Engineer: The binder covers a mostly helical surface of a bacterial PIN domain-containing protein, where hydrophobic side chains lie among acidic and basic ones.

The target sequence is: MKSKSQRIILDTNLWISFLISKNYAQLDEIIFERKCTLIFSEELLNEFLEVIKRPKLRRFFSQEDTENLIETIEEYAEFIDVSSNVEICRDEKDNFLLSLSKDSNADFLLTGDQDLLVLEKFEKTNILKISQFLATQ

The starting design, a 65-residue minibinder, is: QKRFAFYDRFETLEERIAAIRELVEELREEVIETGDPDDRTLYGLLLEGLESLIIALAEEEEENQ

In silico complex, binder last:
């Protein structure tokens, strides 16, 4: 049955792209049409906050945008305490996403990062592009 | 139905598209120089977003004719 909410992790670069373009169609579909559960952690939120401070990105993000995003994430996301320490990838940020996937029982990790995409699946979690995910169902 | 809505730092869609084109070119140059996978990923995602905005701009111009 389709009563079970799918558990979805979106990586930081996806969030950045939505906020810069102000084109939320894919995010709206995931959260409001398919009613997926967003998975977050404090570490993932902190990574996002550090990335938007980069000089080339700063002009796209106001303090108001940042505060509104945090409120939205806190309203719609389930926050997970991550205890696993996966060490499959060379990049620690990719390993953290895999640890989060494991500890949250995520159904999907949506990313544009080829180093993660090449895995295709990690334990219970399918790893694919957001466009590939949206083409299903 | 609820939708995301955030403050827009650009007054027009044209201004936002111009700013994104500039960022995309900067990212393209950095990917060529460094091969940074995060920059490559963001570059690809922003190109997709830019395409959608260009379509929206064309629709806006048609409405104003």
């Amino acid at each position: 049955m389709k009563s079970k909410s799918q558990r979805i992790i979106l990586d930081t670069n996806l969030w950045i792209s939505f906020l810069i373009s102000k084109n939320y169609a894919q995010l709206d579909e995931i959260i409001f049409e398919r009613k997926c559960t967003l998975i977050f952690s404090e570490e993932l939120l902190n990574e996002f906050l550090e990335v938007i401070k980069r000089p080339k990105l700063r002009r796209f993000f106001s303090q108001e945008d940042t505060e509104n995003l945090i409120e939205t994430i806190e309203e719609y996301a389930e926050f997970i305490d991550v205890s696993s320490n996966v060490e499959i990838c060379r990049d620690e940020k990719d390993n953290f996403l895999l640890s989060l996937s494991k500890d949250s029982n995520a159904d999907f990790l949506l990313t544009g990062d080829q180093d993660l995409l090449v895995l295709e699946k990690f334990e219970k979690t399918n790893i694919l592009k957001i466009s590939q995910f949206l083409a299903t169902q | 139905q609820k939708r995301f809505a955030f403050y827009d730092r650009f007054e027009t869609l044209e201004e936002r598209i111009a700013a994104i084109r500039e960022l995309v070119e900067e990212l393209r140059e950095e990917v060529i120089e460094t091969g940074d996978p995060d920059d490559r990923t963001l570059y690809g995602l922003l190109l997709e977003g830019l395409e959608s905005l260009i379509i929206a701009l064309a629709e806006e111009e048609e409405e104003n004719q």

Analyst: The structures and binding effects discussed here are all computed, not measured.

Engineer: How does Leu45→His + Leu46→Met, in the binder's third helix, stack up against the starting design?

Analyst: Behind it in predicted binding. Leu45 rests against target Asn13, Leu14 and Ser17, and Leu46 against target Ser17 and Ile20. The variant cannot be placed reliably. Polar histidine and flexible methionine may fit this patch less well, but their effects can't be separated.

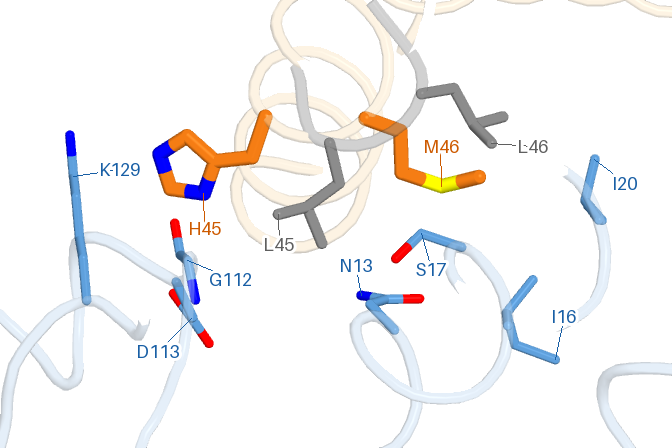
Leu45→His + Leu46→Met overlaid on the earlier pose near target Asn13, Ser17 and Ile20, with old side chains gray, new ones orange and target residues blue. The close-ups each come from a single predicted structure, whose polar contacts are dashed; the text follows the consensus of the predictions, so the two can differ.

Engineer: Is binding preserved with Asp38→Asn, earlier in that helix?

Analyst: Essentially preserved, the prediction says. Asp38 forms a salt bridge with target Lys93 but sits near the like charge of target Asp91. Neutral asparagine gives up both and makes a backbone hydrogen bond with target Asn13, so the changes may cancel.

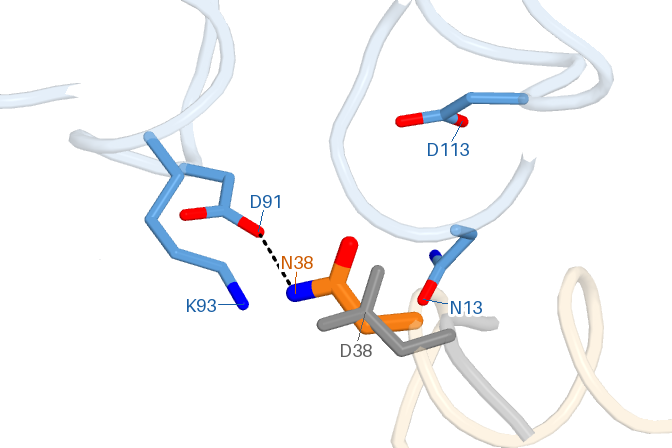
Asp38→Asn with target Asn13, Asp91 and Lys93.

Engineer: Does Phe10→Met, in the loop after the first helix, impair binding?

Analyst: No, modelled binding is left intact. The ring lies against target Phe60, while methionine finds no lasting partner, which suggests this aromatic contact is dispensable.

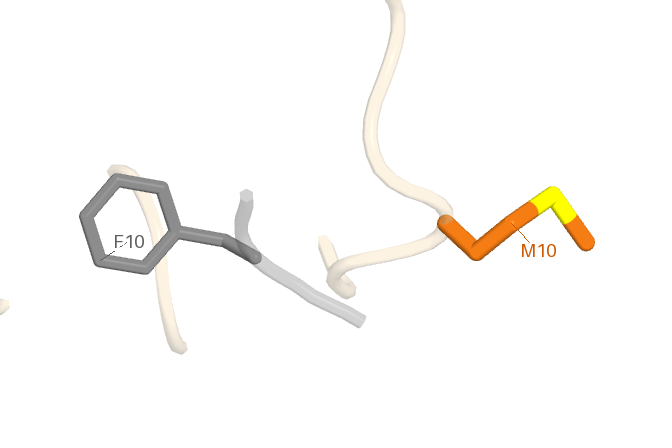
Phe10→Met, with the old binder overlaid on the new pose.

Engineer: How does Tyr7→Arg + Arg21→Ala compare with the running best?

Analyst: Roughly level, as computed. Tyr7, in the first helix, touches target Glu64 and makes a backbone hydrogen bond with target Lys22. Arginine replaces these with a salt bridge to that glutamate, perhaps an even trade. Position 21, in the second helix, has no stable target contact either way.

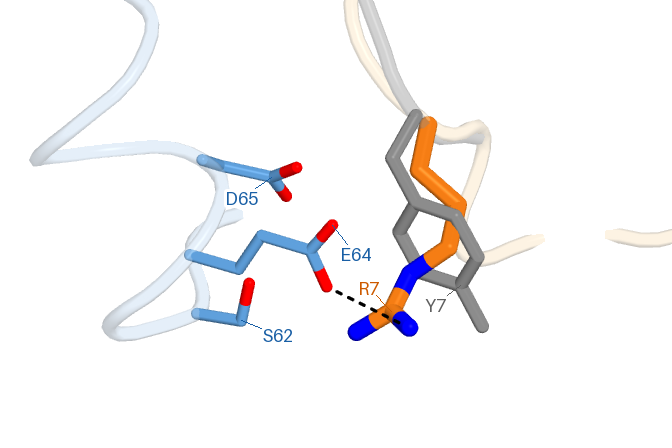
Tyr7→Arg with target Ser62, Glu64 and Asp65.

Engineer: Is binding preserved with Tyr7→Met + Leu46→Val?

Analyst: No, it's predicted to fall, and there is no trustworthy pose to read new contacts from. Shorter valine may not reach target Ser17 and Ile20 as leucine does. Both variants that replace Leu46 fall behind, though neither changes it alone.

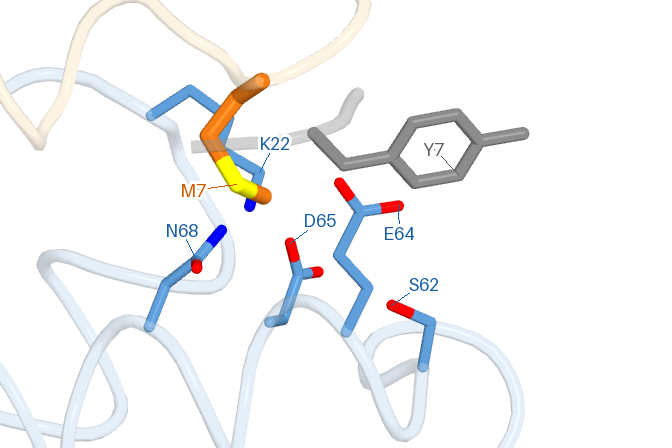
Tyr7→Met overlaid on the earlier pose near target Lys22, Glu64 and Asp65.

Engineer: Does Leu42→Asn, in the third helix, impair binding?

Analyst: Yes, the predicted loss is large. Leu42 nestles against target Ile16 and Ser17, and with asparagine the binder has no dependable placement. An amide needs hydrogen-bond partners when it leaves water, and an isoleucine side chain offers none, so this spot probably needs a nonpolar residue.

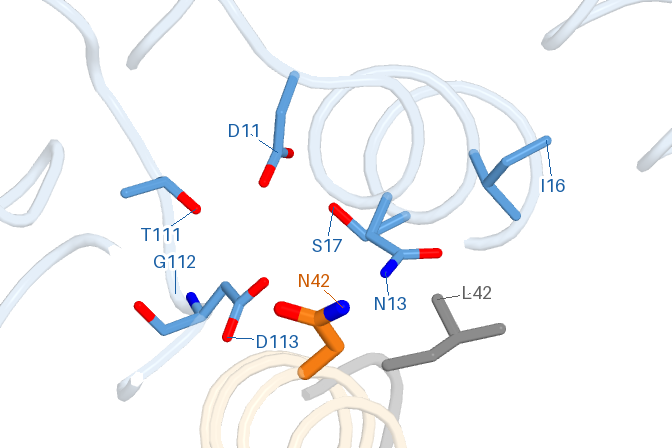
Leu42→Asn overlaid on the earlier pose near target Asn13, Ile16 and Ser17.

Engineer: Where does Glu22→Asp, in the second helix, stand against the running best?

Analyst: About level in predicted binding. Glu22 forms a salt bridge with target Arg59, which aspartate, one carbon shorter, only grazes. That bridge may matter little, or a new hydrogen bond from binder Arg16 to the backbone of target Ile20 may compensate.

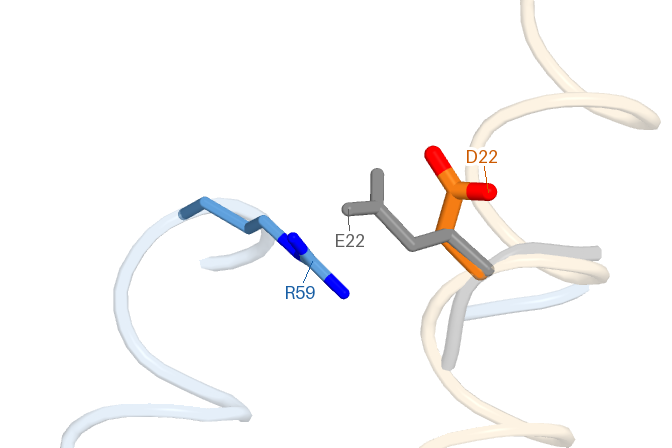
Glu22→Asp with target Arg59.

Engineer: Does binding hold with Gln1→Tyr + Phe10→Ala?

Analyst: Yes, it essentially holds in the model. At the binder's tip, Gln1 only brushes target Phe32, whereas tyrosine lies against target Phe32 and Tyr76. Alanine gives up the contact with target Phe60, so one aromatic contact may be standing in for another.

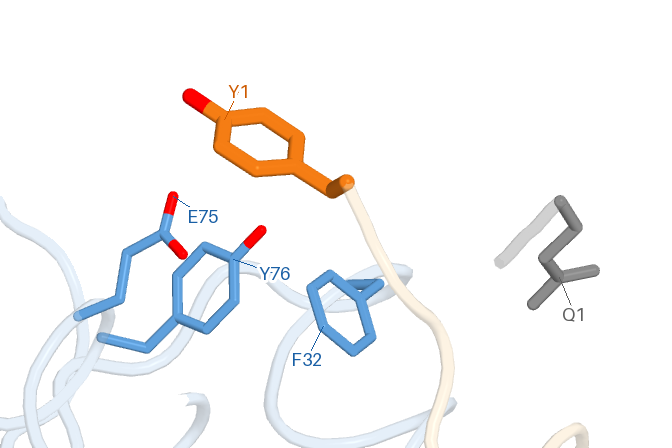
Gln1→Tyr with target Phe32, Glu75 and Tyr76, the old binder overlaid on the new pose.

Engineer: Does Arg3→Ile, in the opening loop, weaken binding?

Analyst: No, it's expected to stay about the same. A salt bridge to target Asp28 gives way to contact with target Ile31, Phe32, Thr72 and Tyr76. Isoleucine suits that largely hydrophobic patch, but binder Phe4 loses its hold on target Phe32 and Asp28, which may offset any benefit.

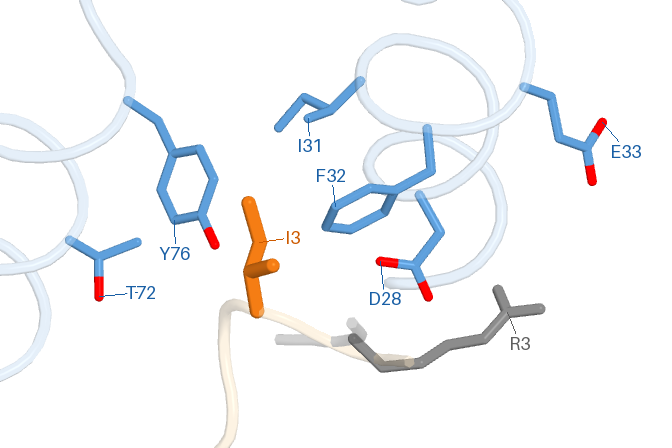
Arg3→Ile with target Asp28, Ile31, Phe32 and Tyr76.

Engineer: How does Phe6→Trp + Asp38→Tyr stack up?

Analyst: Roughly level, by prediction. Phe6, in the first helix, meets target Leu19, Tyr24 and Leu69; the larger tryptophan keeps only the last and adds target Asp65. Tyr38 trades the aspartate's charge interactions for hydrogen bonds to target Asn13 and contact with target Val51. A loss at one site could be hiding a gain at the other.

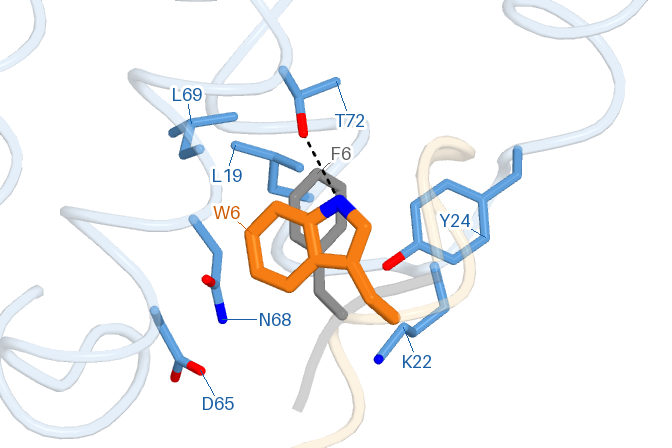
Phe6→Trp with target Leu19, Tyr24, Asp65 and Leu69.

Engineer: Is binding preserved with Phe4→Tyr + Ser52→Tyr?

Analyst: Yes, computed binding is much the same. Phe4, in the opening loop, sits among target Tyr24, Leu27, Ile31, Phe32 and Thr72. Tyrosine keeps the ring and most of those neighbours, and hydrogen-bonds to target Asp28. In the third helix, Tyr52 leans on target Asn23, which serine hardly reaches. The starting design is still the running best.

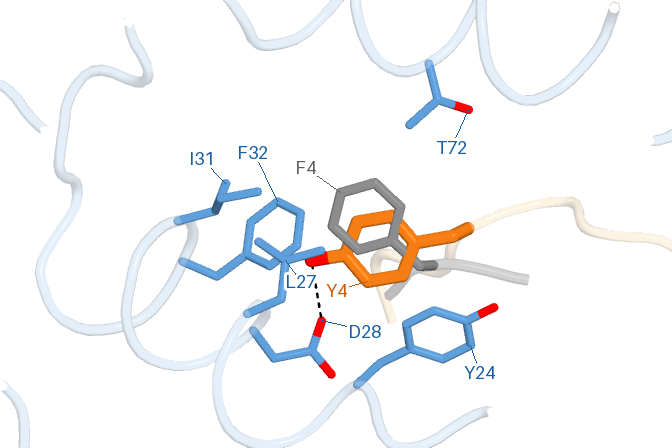
Phe4→Tyr with target Tyr24, Asp28, Ile31 and Phe32.

Engineer: Does Ile20→Val, in the binder's second helix, impair binding?

Analyst: No, it improves predicted binding and is carried forward. The isoleucine presses against target Ile20 and Phe60, while valine only skims them, so local contacts don't explain the gain. The smaller residue may let the binder settle differently: binder Phe4 moves from target Tyr24 and Leu27 to target Phe18, and binder Arg16 hydrogen-bonds to the target backbone.

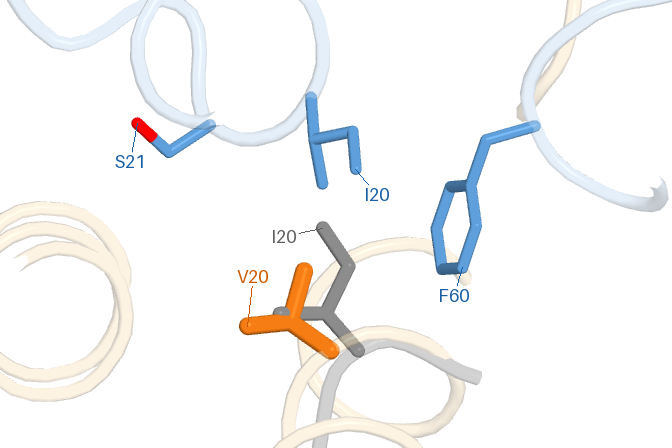
Ile20→Val with target Ile20, Ser21 and Phe60.

Engineer: How does Asp8→Ser, in the first helix, compare with the new running best?

Analyst: Far behind it in the prediction, which the direct contacts don't explain. Asp8 has no lasting target partner, and serine just brushes target Lys22. Binder Phe4 loses target Phe18, and binder Phe6 loses target Leu19 and Asp65, so the aspartate may help hold this segment in shape.

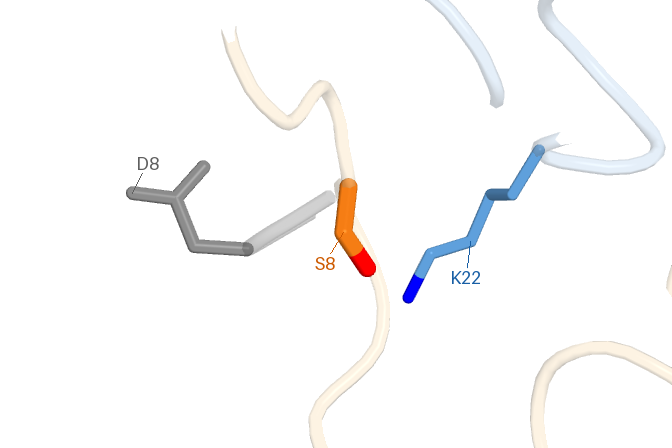
Asp8→Ser with target Lys22, the old binder overlaid on the new pose.

Engineer: Is binding preserved with Phe6→Trp alone?

Analyst: No, modelled binding is reduced. In the running best, Phe6 touches target Leu19, Phe61 and Asp65. Tryptophan lies instead along target Asp65, Asn68 and Leu69, perhaps too bulky for the more hydrophobic site. Its earlier level result comes with binder Tyr38 and Ile20, either of which might mask the cost.

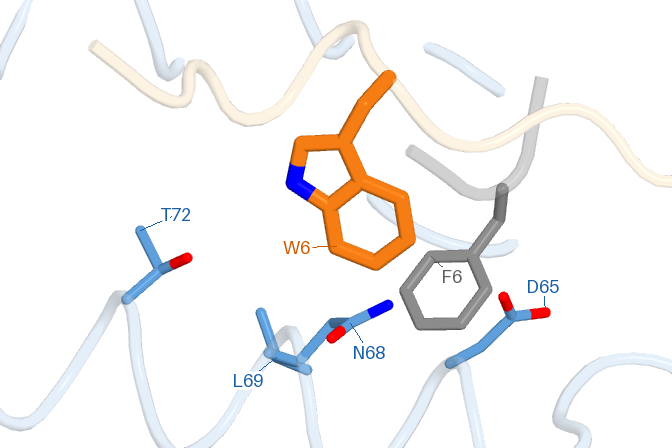
Phe6→Trp with target Asp65, Asn68 and Leu69, the old binder overlaid on the new pose.

Engineer: Does Lys2→Ala + Val20→Ile impair binding?

Analyst: No, predicted binding is left intact. Alanine removes the opening loop's salt bridge to target Glu75, and isoleucine regains contact with target Ile20 and Phe60. Undoing the valine edit costs nothing evident in this pairing, so its advantage may depend on context. The running best keeps Lys2 and Val20.

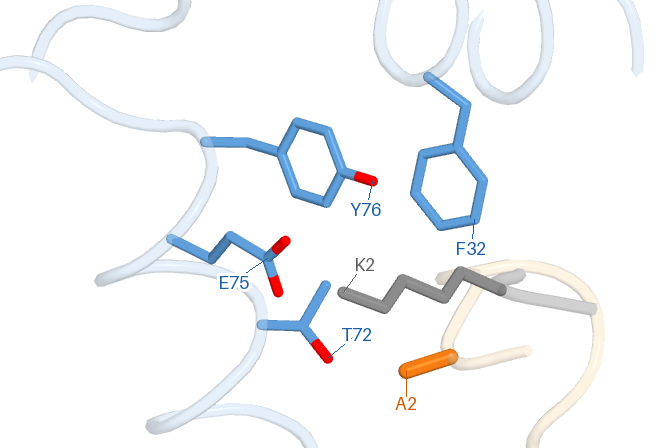
Lys2→Ala with target Phe32, Glu75 and Tyr76.

Engineer: How does Pro37→Lys + Thr41→Ile, in the third helix, stack up?

Analyst: Ahead in predicted binding, and both edits are carried forward. Proline has no regular target contact, whereas lysine forms salt bridges with target Asp91, Asp94, Asp113 and Asp115, an acidic cluster well suited to a positive charge. Thr41 touches target Gly112, and the larger isoleucine also reaches target Asn13 and Asp113. Either edit, or both, could supply the gain.

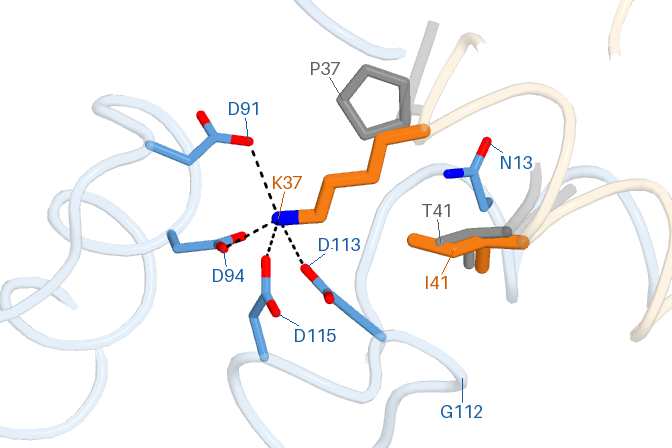
Pro37→Lys + Thr41→Ile with target Asn13, Asp91, Asp94, Gly112, Asp113 and Asp115.

Engineer: Is binding preserved with Phe6→Ile + Asp38→Asn?

Analyst: Preserved and improved, as computed, so this becomes the running best. Ile6 keeps target Leu19, Phe61 and Asp65 while releasing target Leu69. Asn38 gives up a hydrogen bond to target Asn13 and the salt bridge to target Lys93, and only faintly touches either. These contacts don't explain the gain. Removing a negative charge beside the acidic cluster might help, but that edit alone is neutral in the starting design, so the credit stays unassigned.

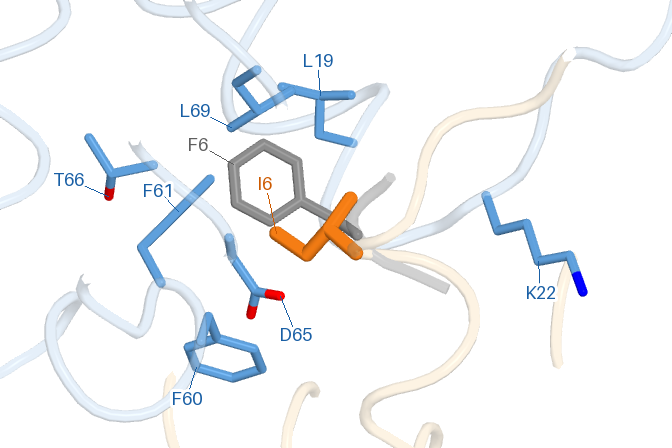
Phe6→Ile with target Leu19, Phe61, Asp65 and Leu69.

Engineer: Does Lys2→Ser + Tyr7→Pro impair binding?

Analyst: Yes, predicted binding is impaired. Lys2 touches target Phe32 and pairs with target Glu75; serine shifts to target Tyr24 and Asp28. Tyr7 lies against target Lys22 and hydrogen-bonds to target Asp28, while proline meets target Asp65. Binder Arg3 takes over the lost salt bridge, but binder Phe4 loses target Phe18 and Leu19. Proline restricts the backbone and may reshape this segment, though neither edit is isolated.

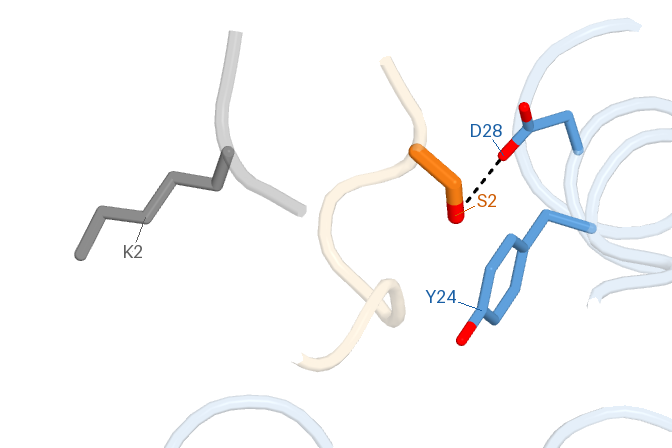
Lys2→Ser with target Tyr24 and Asp28, the old binder overlaid on the new pose.

Engineer: Which design is best overall?

Analyst: The one carrying Phe6→Ile + Ile20→Val + Pro37→Lys + Asp38→Asn + Thr41→Ile. It is predicted to bind far better than the start, with a confidently modelled interface.

Its sequence is: QKRFAIYDRFETLEERIAAVRELVEELREEVIETGDKNDRILYGLLLEGLESLIIALAEEEEENQ

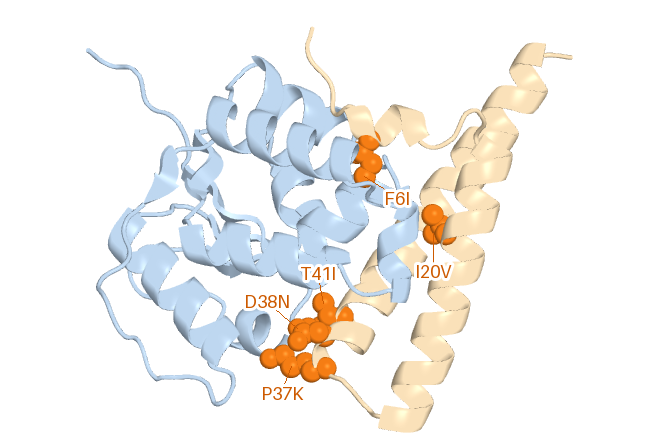
The final complex, with the target pale blue, the binder pale orange and side chains that differ from the start as orange spheres.

Engineer: What does this target want from a binder?

Analyst: The predictions favor leucines at binder positions 42, 45 and 46, along the target stretch from Asn13 to Ile20, with the clearest evidence at 42. They favor Lys37 facing the target's aspartate cluster, together with Ile41. Near the binder's N-terminus, an aromatic ring at position 4 fits beside target Ile31 and Phe32. A compact hydrophobic residue at 6 fits against target Leu19 and Phe61, and is favored in combination with neutral binder Asn38.

In the second helix, binder Leu23 covers target Leu57 and Phe60, and glutamates face target Arg54, Lys56 and Arg59, though these contacts are mostly untested. Valine is favored at binder position 20, at least in one context.

The predictions argue against making binder position 42 polar, putting tryptophan alone at 6, or pairing serine at 2 with proline at 7. They also favor keeping binder Asp8, which shows that a residue can matter without a stable contact to the target.